# A nanobody against Helicobacter dihydroneopterin aldolase

A cysteine sat on the target's binding helix between small alanine and valine side chains, with a loop and a tyrosine-bearing strand close by. The target was a dihydroneopterin aldolase/epimerase domain-containing protein from Helicobacter, and the binder was a 112-residue nanobody. All structures and binding effects described here were computed, and none was measured.

Target sequence: MPQSYEIVLENLSTQVIIGTLPSERERAQRVRIEAYICYERDGEAFLDYAQVRESIITHLQQARYYLLEEACDGVVAMLCARFPLITKLTLTLKKPDIFQDCCVGIRKSYP

Starting nanobody: EVQLVESGGGLVQAGGSLRLSCVASGIGYRLNFMAWYRQPPGNERDWVATIYFKVTLYADSVKGRFTVSRDNAKNTLYLQMNSLEPEDTATYYCWDRALKIWGQGTLVTVSS

Computed backbone of the complex, before any changes:
């Protein structure tokens, strides 16, 4: 019988090029990442959360997305392609440094 | 009820091009999270490309040579394959990740 588990990834931060403003295209900014990733395990197969973490960071740094919505779609697509065991996930990407009084972000659930 | 049917495979010389199509049928069905895989003779299926909304992703072995796209009005997924190499010889399958449905495949043979 398959067993369901969820990777909990909270408070991950990295510097990425993201956004549409000229300054955002030239200078990396901090992005805060939260992910909750469900997978099924049958036998000895498992989802390595260290590889998941590194894949997210590397993808965001390489892709240089314009919109947080696009970044969410891209990370979802990349994770699902690289890690077939994933059955569903919720991803939040935030730009914590663009406003003095709030932290804004985009959340996406797959499916 | 949902079926995926690939076409466009065939024999082609190295350096040539092919365009594969995957036509989806089913009431109310729309393409969403789609991928192309390929199975070389005697080997396992390997991931080739993924399309999800405006995001496209490619395996390193095909990046720069293959382009995945779709026409939502025709419920058709495409794979444009350029600069084909003998190592691209495989049966190519389209895949709907959400429904976990495969097409029946189309054979591509690249001769040297």
């Amino acid at each position: 019988m398959p067993q369901s588990y969820e990777i909990v990834l909270e408070n991950l931060s990295t510097q990425v090029i993201i956004g549409t403003l000229p300054s955002e295209r030239e200078r990396a900014q901090r992005v805060r990442i939260e992910a909750y990733i469900c997978y099924e395990r049958d036998g000895e197969a498992f989802l390595d959360y260290a590889q998941v973490r590194e894949s997210i960071i590397t993808h965001l740094q390489q892709a240089r997305y314009y919109l947080l919505e696009e970044a969410c779609d891209g990370v979802v697509a990349m994770l699902c392609a690289r890690f077939p065991l994933i059955t569903k996930l919720t991803l939040t990407l935030k730009k914590p440094d663009i406003f003095q009084d709030c932290c804004v972000g985009i959340r996406k659930s797959y499916p | 009820e949902v079926q995926l049917v690939e076409s466009g495979g065939g024999l082609v010389q190295a350096g040539g091009s092919l365009r594969l199509s995957c036509v989806a049928s089913g009431i109310g069905y729309r393409l969403n999270f789609m991928a192309w895989y390929r199975q070389p003779p005697g080997n396992e299926r390997d991931w080739v490309a993924t399309i999800y909304f405006k995001v496209t992703l490619y395996a390193d072995s095909v990046k720069g040579r293959f382009t995945v796209s779709r026409d939502n009005a025709k419920n058709t997924l495409y794979l444009q394959m350029n600069s084909l190499e003998p190592e691209d010889t495989a049966t190519y399958y389209c895949w709907d990740r959400a429904l976990k449905i495969w097409g029946q495949g189309t054979l591509v043979t690249v001769s040297s």

Numbering runs sequentially along each chain rather than following an antibody scheme. Each step made one or two substitutions in the template, the best design up to that point, and was compared with it.

At the start, the nanobody's CDR2 (Tyr52, Phe53, Val55 and Leu57) covered the target helix from Asp73 to Met78, and framework Trp47 rested on target Ala81. The cysteine, Cys80, was contacted by binder Phe33 in CDR1 and Arg97 in CDR3.

## CDR2 along the helix

In step 1, F53Y/L57V sharply decreased predicted affinity. Binder Phe53 had lain against target Asp73, and Leu57 against Ala77 and Met78. The variant could not be placed reliably, so its contacts were unknown. Valine may have been too short to cover the nonpolar patch, but the added hydroxyl at 53 could also have contributed.

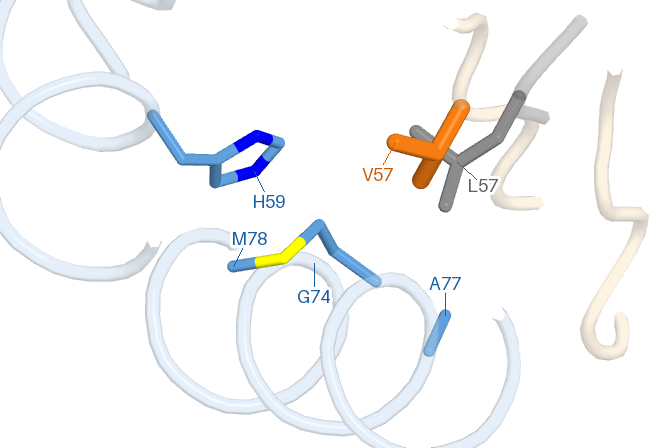
L57V near target Ala77 and Met78, with the old side chain in gray, the new one in orange and target residues in blue. These views use one predicted model apiece and draw its polar contacts as dashes; the discussion ignores those that don't recur across predictions.

Step 2, V55I/L57F, was predicted to be very harmful. Binder Val55 had sat over target Asp73 and Gly74, where the lack of a glycine side chain lets a partner approach the helix closely. Both substitutions added bulk, which might have held CDR2 away, although no dependable binding mode emerged to show this.

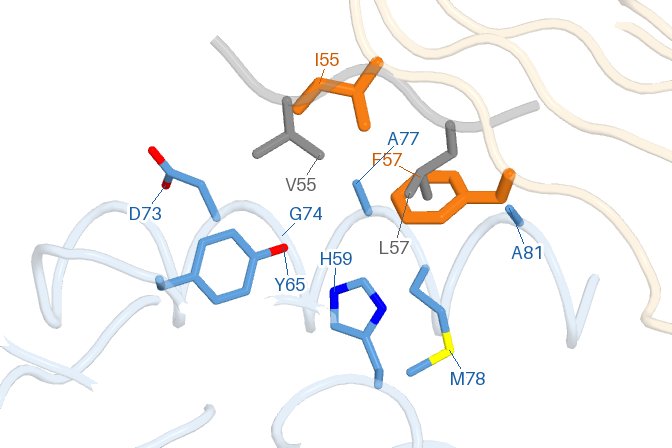
L57F and V55I beside target Asp73, Gly74, Ala77 and Met78.

## Around the cysteine

L57W/R97Y, in step 3, scored far below the template in the prediction. Binder Arg97 had touched target Cys80 and hydrogen bonded to the backbone of Cys80 and Ile86. Tyrosine cannot reproduce arginine's array of donors, and tryptophan is much larger than the leucine that had covered target Ala77 and Met78. The modelled complex was too uncertain to separate the two effects.

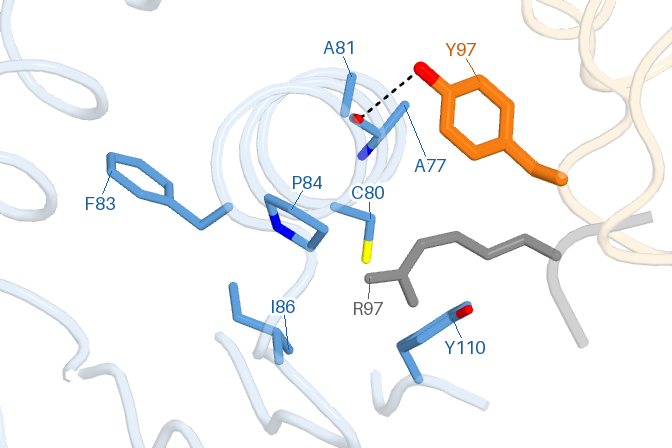
R97Y with target Cys80, Ala81, Ile86 and Tyr110.

With R97H alone in step 4, predicted affinity increased. Binder His97 gave up both of arginine's hydrogen bonds, stayed against target Cys80, and formed a backbone hydrogen bond with target Tyr110. A shorter polar side chain may have let CDR3 settle nearer the strand. This variant became the template.

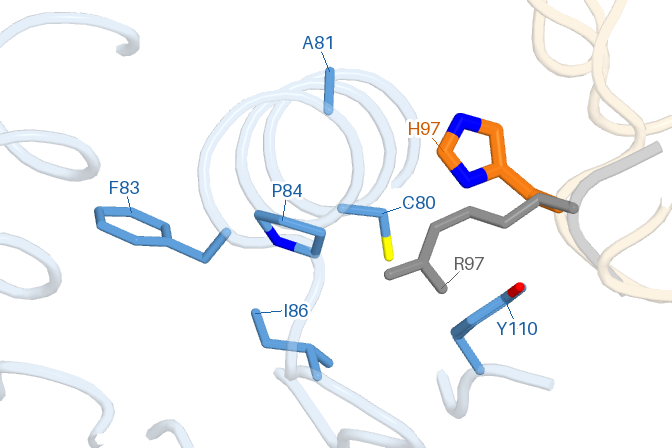
R97H among target Cys80, Ile86 and Tyr110.

Step 5 introduced F33V/H97N, which was predicted to be helpful. Binder Phe33 had spanned target Val76, Ala77, Cys80 and Tyr110, whereas Val33 kept only the last two. Binder Asn97 still lay against Cys80 and hydrogen bonded to Tyr110.

The rest of CDR3 also engaged. Binder Ala98 gained a backbone hydrogen bond with target Tyr110 and contact with Pro111, while binder Lys100 gained a hydrogen bond to the backbone of target Pro84. Two smaller residues plausibly allowed a closer fit, though neither could be credited alone. Both were carried forward.

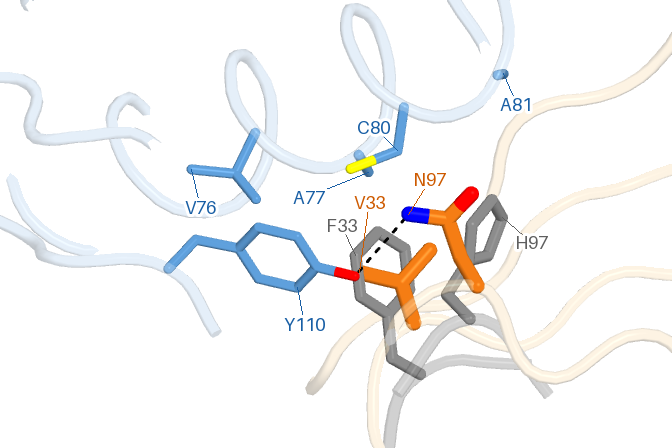
F33V and H97N beside target Val76, Ala77, Cys80 and Tyr110.

Predicted affinity fell steeply in step 6 with N97M. Methionine might seem a natural neighbor for target Cys80, but it is longer than asparagine and lacks the amide suited to bonding with target Tyr110. No credible complex was obtained. Because this was a single substitution, it suggested that hydrophobic contact alone was insufficient at binder position 97.

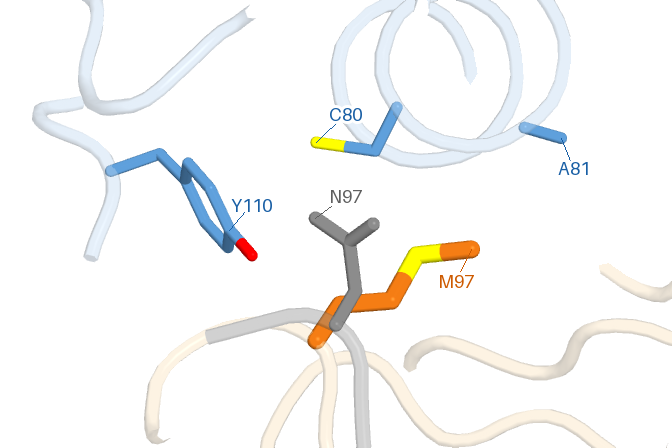
N97M next to target Cys80, Ala81 and Tyr110.

## The loop and the helix face

V55S/K100F was predicted to be strongly harmful in step 7. Binder Lys100 had hydrogen bonded to the backbone of target Pro84 and Ile86, a job that suits an ammonium group and that a phenyl ring cannot do. Serine also offered less surface than binder Val55 had presented to target Asp73 and Gly74. The variant's placement was unreliable, and either loss could have mattered.

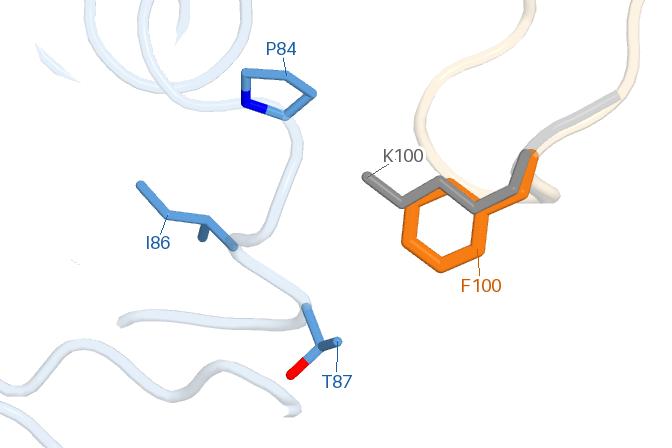
K100F near target Pro84, Ile86 and Thr87, with the variant laid onto the earlier design's pose.

In step 8, V33I/Y52P scored far below the template, with no trustworthy predicted arrangement. Binder Tyr52 had covered target Asp73, Val76, Ala77 and Lys108, and hydrogen bonded to that lysine. Proline removed the aromatic ring and hydroxyl while restricting the backbone. Isoleucine added just one carbon at binder position 33, beside target Cys80 and Tyr110, and its share of the effect was unclear.

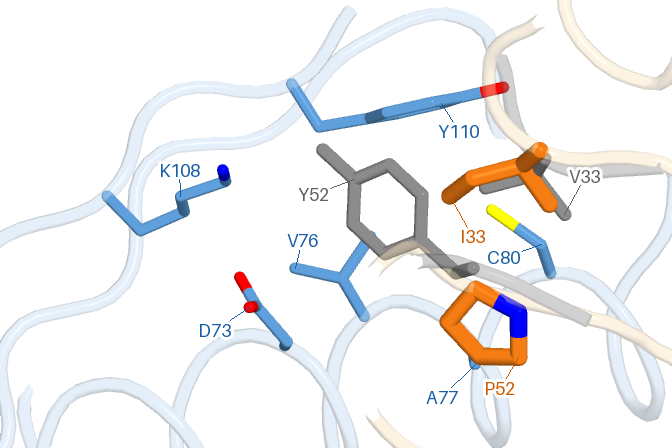
Y52P and V33I with target Asp73, Val76, Cys80, Lys108 and Tyr110, with the variant laid onto the earlier design's pose.

Step 9 tried V33I/T50I, and predicted affinity decreased greatly. Binder Ile33 added target Val76 and Ala77 to its contacts, and binder position 50 moved from target Ala77 to Ala81. Binder Tyr52 reached target Tyr110, and Leu57 reached target His59.

However, three binder residues lost contact with their target partners: Trp47 with Ala81, Asn97 with Cys80, and Ala98 with Pro111. The extra bulk appeared to shift the nanobody, buying new contacts at the expense of established ones.

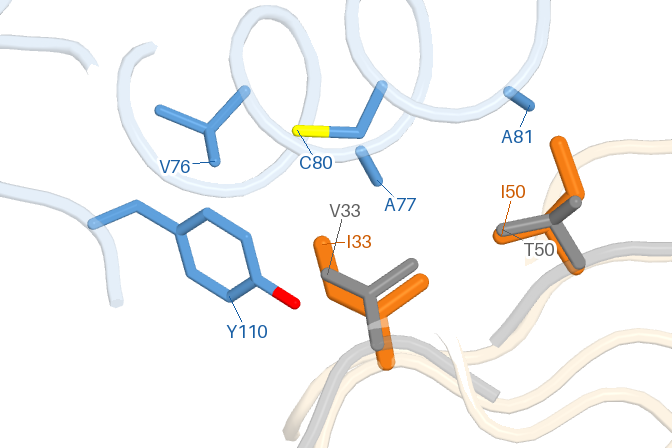
V33I and T50I facing target Val76, Ala77, Cys80, Ala81 and Tyr110.

Y52P by itself, in step 10, was predicted to be severely harmful. The nanobody again had no convincing position on the target, so proline was enough to cause a drop like that of step 8. Losing the ring that bridged the target helix and Lys108 was a likely reason, although distortion of CDR2 could not be excluded.

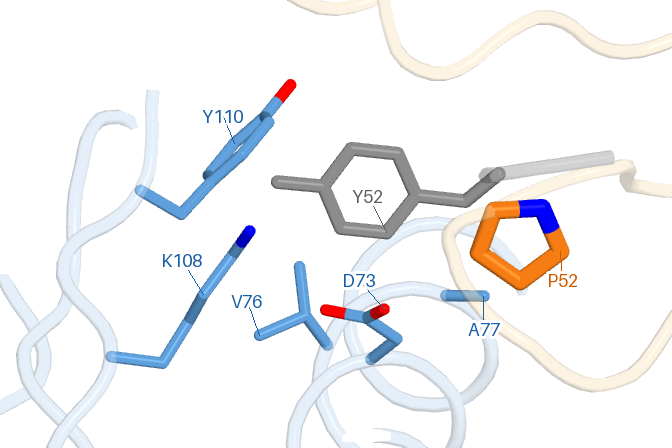
Y52P near target Asp73, Val76, Ala77 and Lys108, with the variant laid onto the earlier design's pose.

For K100M in step 11, the prediction was a large decrease in affinity. Binder Met100 only grazed target Pro84, and the hydrogen bonds to the backbone of Pro84 and Ile86 were gone. Methionine has a similar reach to lysine but no charge or side-chain donor. The loop therefore seemed to need the polar tip, consistent with the phenylalanine variant in step 7.

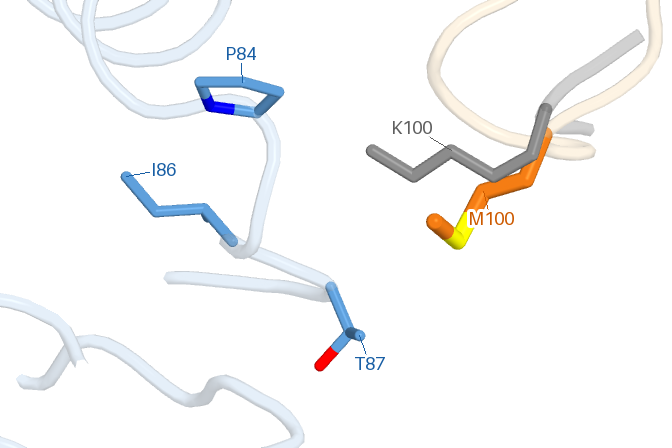
K100M beside target Pro84, Ile86 and Thr87.

Step 12, V33W/L57V, scored well below the template by a wide margin and gave no dependable model of binding. Tryptophan may have crowded target Cys80 and Tyr110, where binder Val33 had fitted, while valine shortened the side chain facing target Ala77 and Met78. L57V had also appeared in step 1, but its own effect was never isolated.

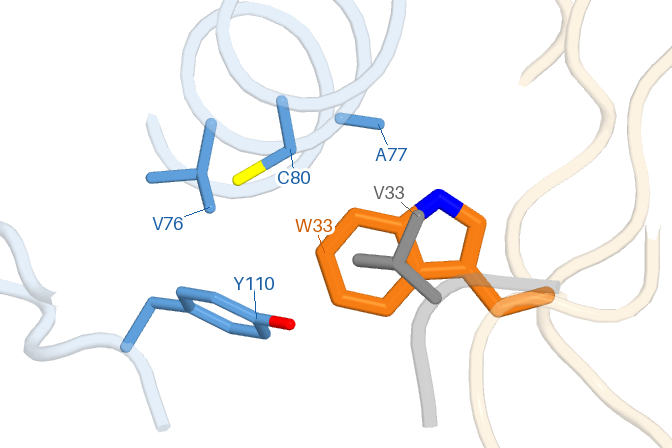
V33W with target Val76, Ala77, Cys80 and Tyr110.

## The aspartate and the strand

F53L/V55T increased predicted affinity in step 13. Where binder Phe53 had rested on target Asp73, Leu53 only brushed Asp73 and Lys108. Binder Thr55 lay over target Gly74 and Ala77 instead of Asp73 and Gly74. Threonine kept valine's branched shape while adding polarity, and the pair may have helped by moving nonpolar surface away from the charged aspartate.

At target Tyr110, binder Tyr52 gained a contact and Val33 gained a backbone hydrogen bond, while Ala98 lost its own. The two substitutions entered the template together, with their separate contributions unknown.

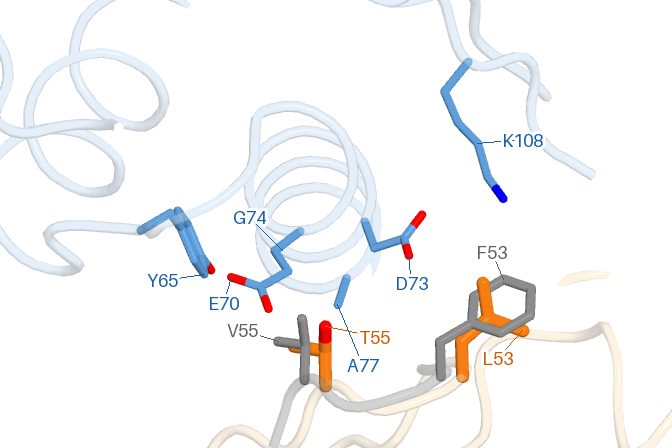
V55T and F53L near target Asp73, Gly74, Ala77 and Lys108.

In step 14, N97H/K100R was predicted to be harmful, though less drastically than the earlier losses. Binder His97 kept the contact with target Cys80 and a hydrogen bond to Tyr110. It also packed against target Ile86 and Tyr110 and bonded to the Ile86 backbone. Binder Arg100 preserved both of lysine's loop hydrogen bonds.

These richer local contacts did not explain the decline. One clue was the loss of binder Val33's backbone hydrogen bond with target Tyr110, suggesting that the larger pair had nudged CDR1 out of position.

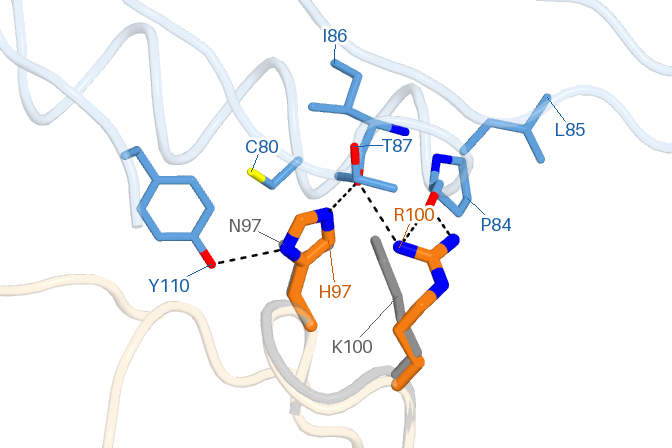
N97H and K100R among target Cys80, Pro84, Ile86 and Tyr110.

L53I/N97V brought a steep decrease in predicted affinity in step 15, and the binding geometry was left unresolved. Binder Leu53 had made only light contact with target Asp73 and Lys108, whereas Asn97 had engaged Cys80 and Tyr110. Valine is compact but has no side-chain hydrogen-bonding group, making it the likelier cause given step 6. An effect of isoleucine's branching on CDR2 remained possible.

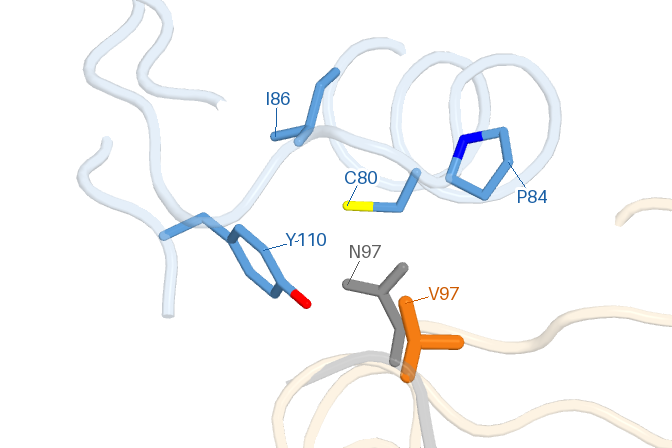
N97V beside target Cys80, Ile86 and Tyr110.

N32H, in step 16, was predicted to be harmless, scoring about level with the template. Binder Asn32 and His32 each just skimmed target Tyr110, so this CDR1 position seemed peripheral. The template kept asparagine.

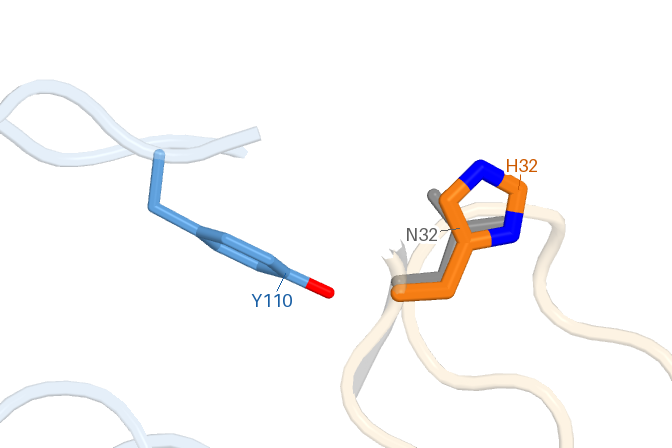
N32H next to target Tyr110.

## The whole interface

The best design was the one from step 13, carrying F33V/F53L/V55T/R97N relative to the start. Its predicted affinity was far above that of the starting nanobody, and its interface was modelled with confidence.

Final nanobody: EVQLVESGGGLVQAGGSLRLSCVASGIGYRLNVMAWYRQPPGNERDWVATIYLKTTLYADSVKGRFTVSRDNAKNTLYLQMNSLEPEDTATYYCWDNALKIWGQGTLVTVSS

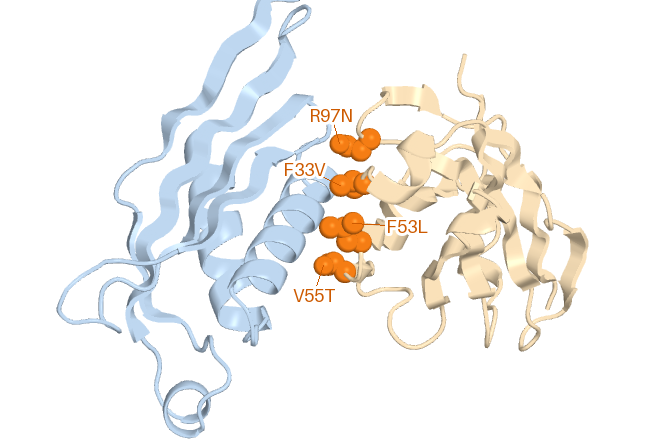
The final complex, with the target in pale blue, the binder in pale orange and the side chains that differ from the start as orange spheres.

The predictions favored a close fit along the target helix, with polar anchors on the neighboring strand and loop. Single substitutions gave the clearest evidence at three binder positions. Position 52 favored tyrosine, spanning the helix and bonding to target Lys108. Position 97 favored a compact polar residue between target Cys80 and Tyr110, with asparagine in the best design. Position 100 favored a positively charged donor, here lysine, for the backbone of target Pro84 and Ile86.

Paired substitutions gave weaker support for small valine at binder position 33, leucine at 53, threonine at 55 over target Gly74, and leucine at 57 against target Ala77 and Met78. Binder Trp47 on target Ala81 and Ala98 on target Pro111 completed the interface but were never varied.

The changes to avoid, by these predictions, were proline at 52, nonpolar side chains at 97 or 100, and probably extra bulk at 33, 50 or 57. Added contacts were a poor guide when they came at the cost of those already holding target Cys80 and Tyr110.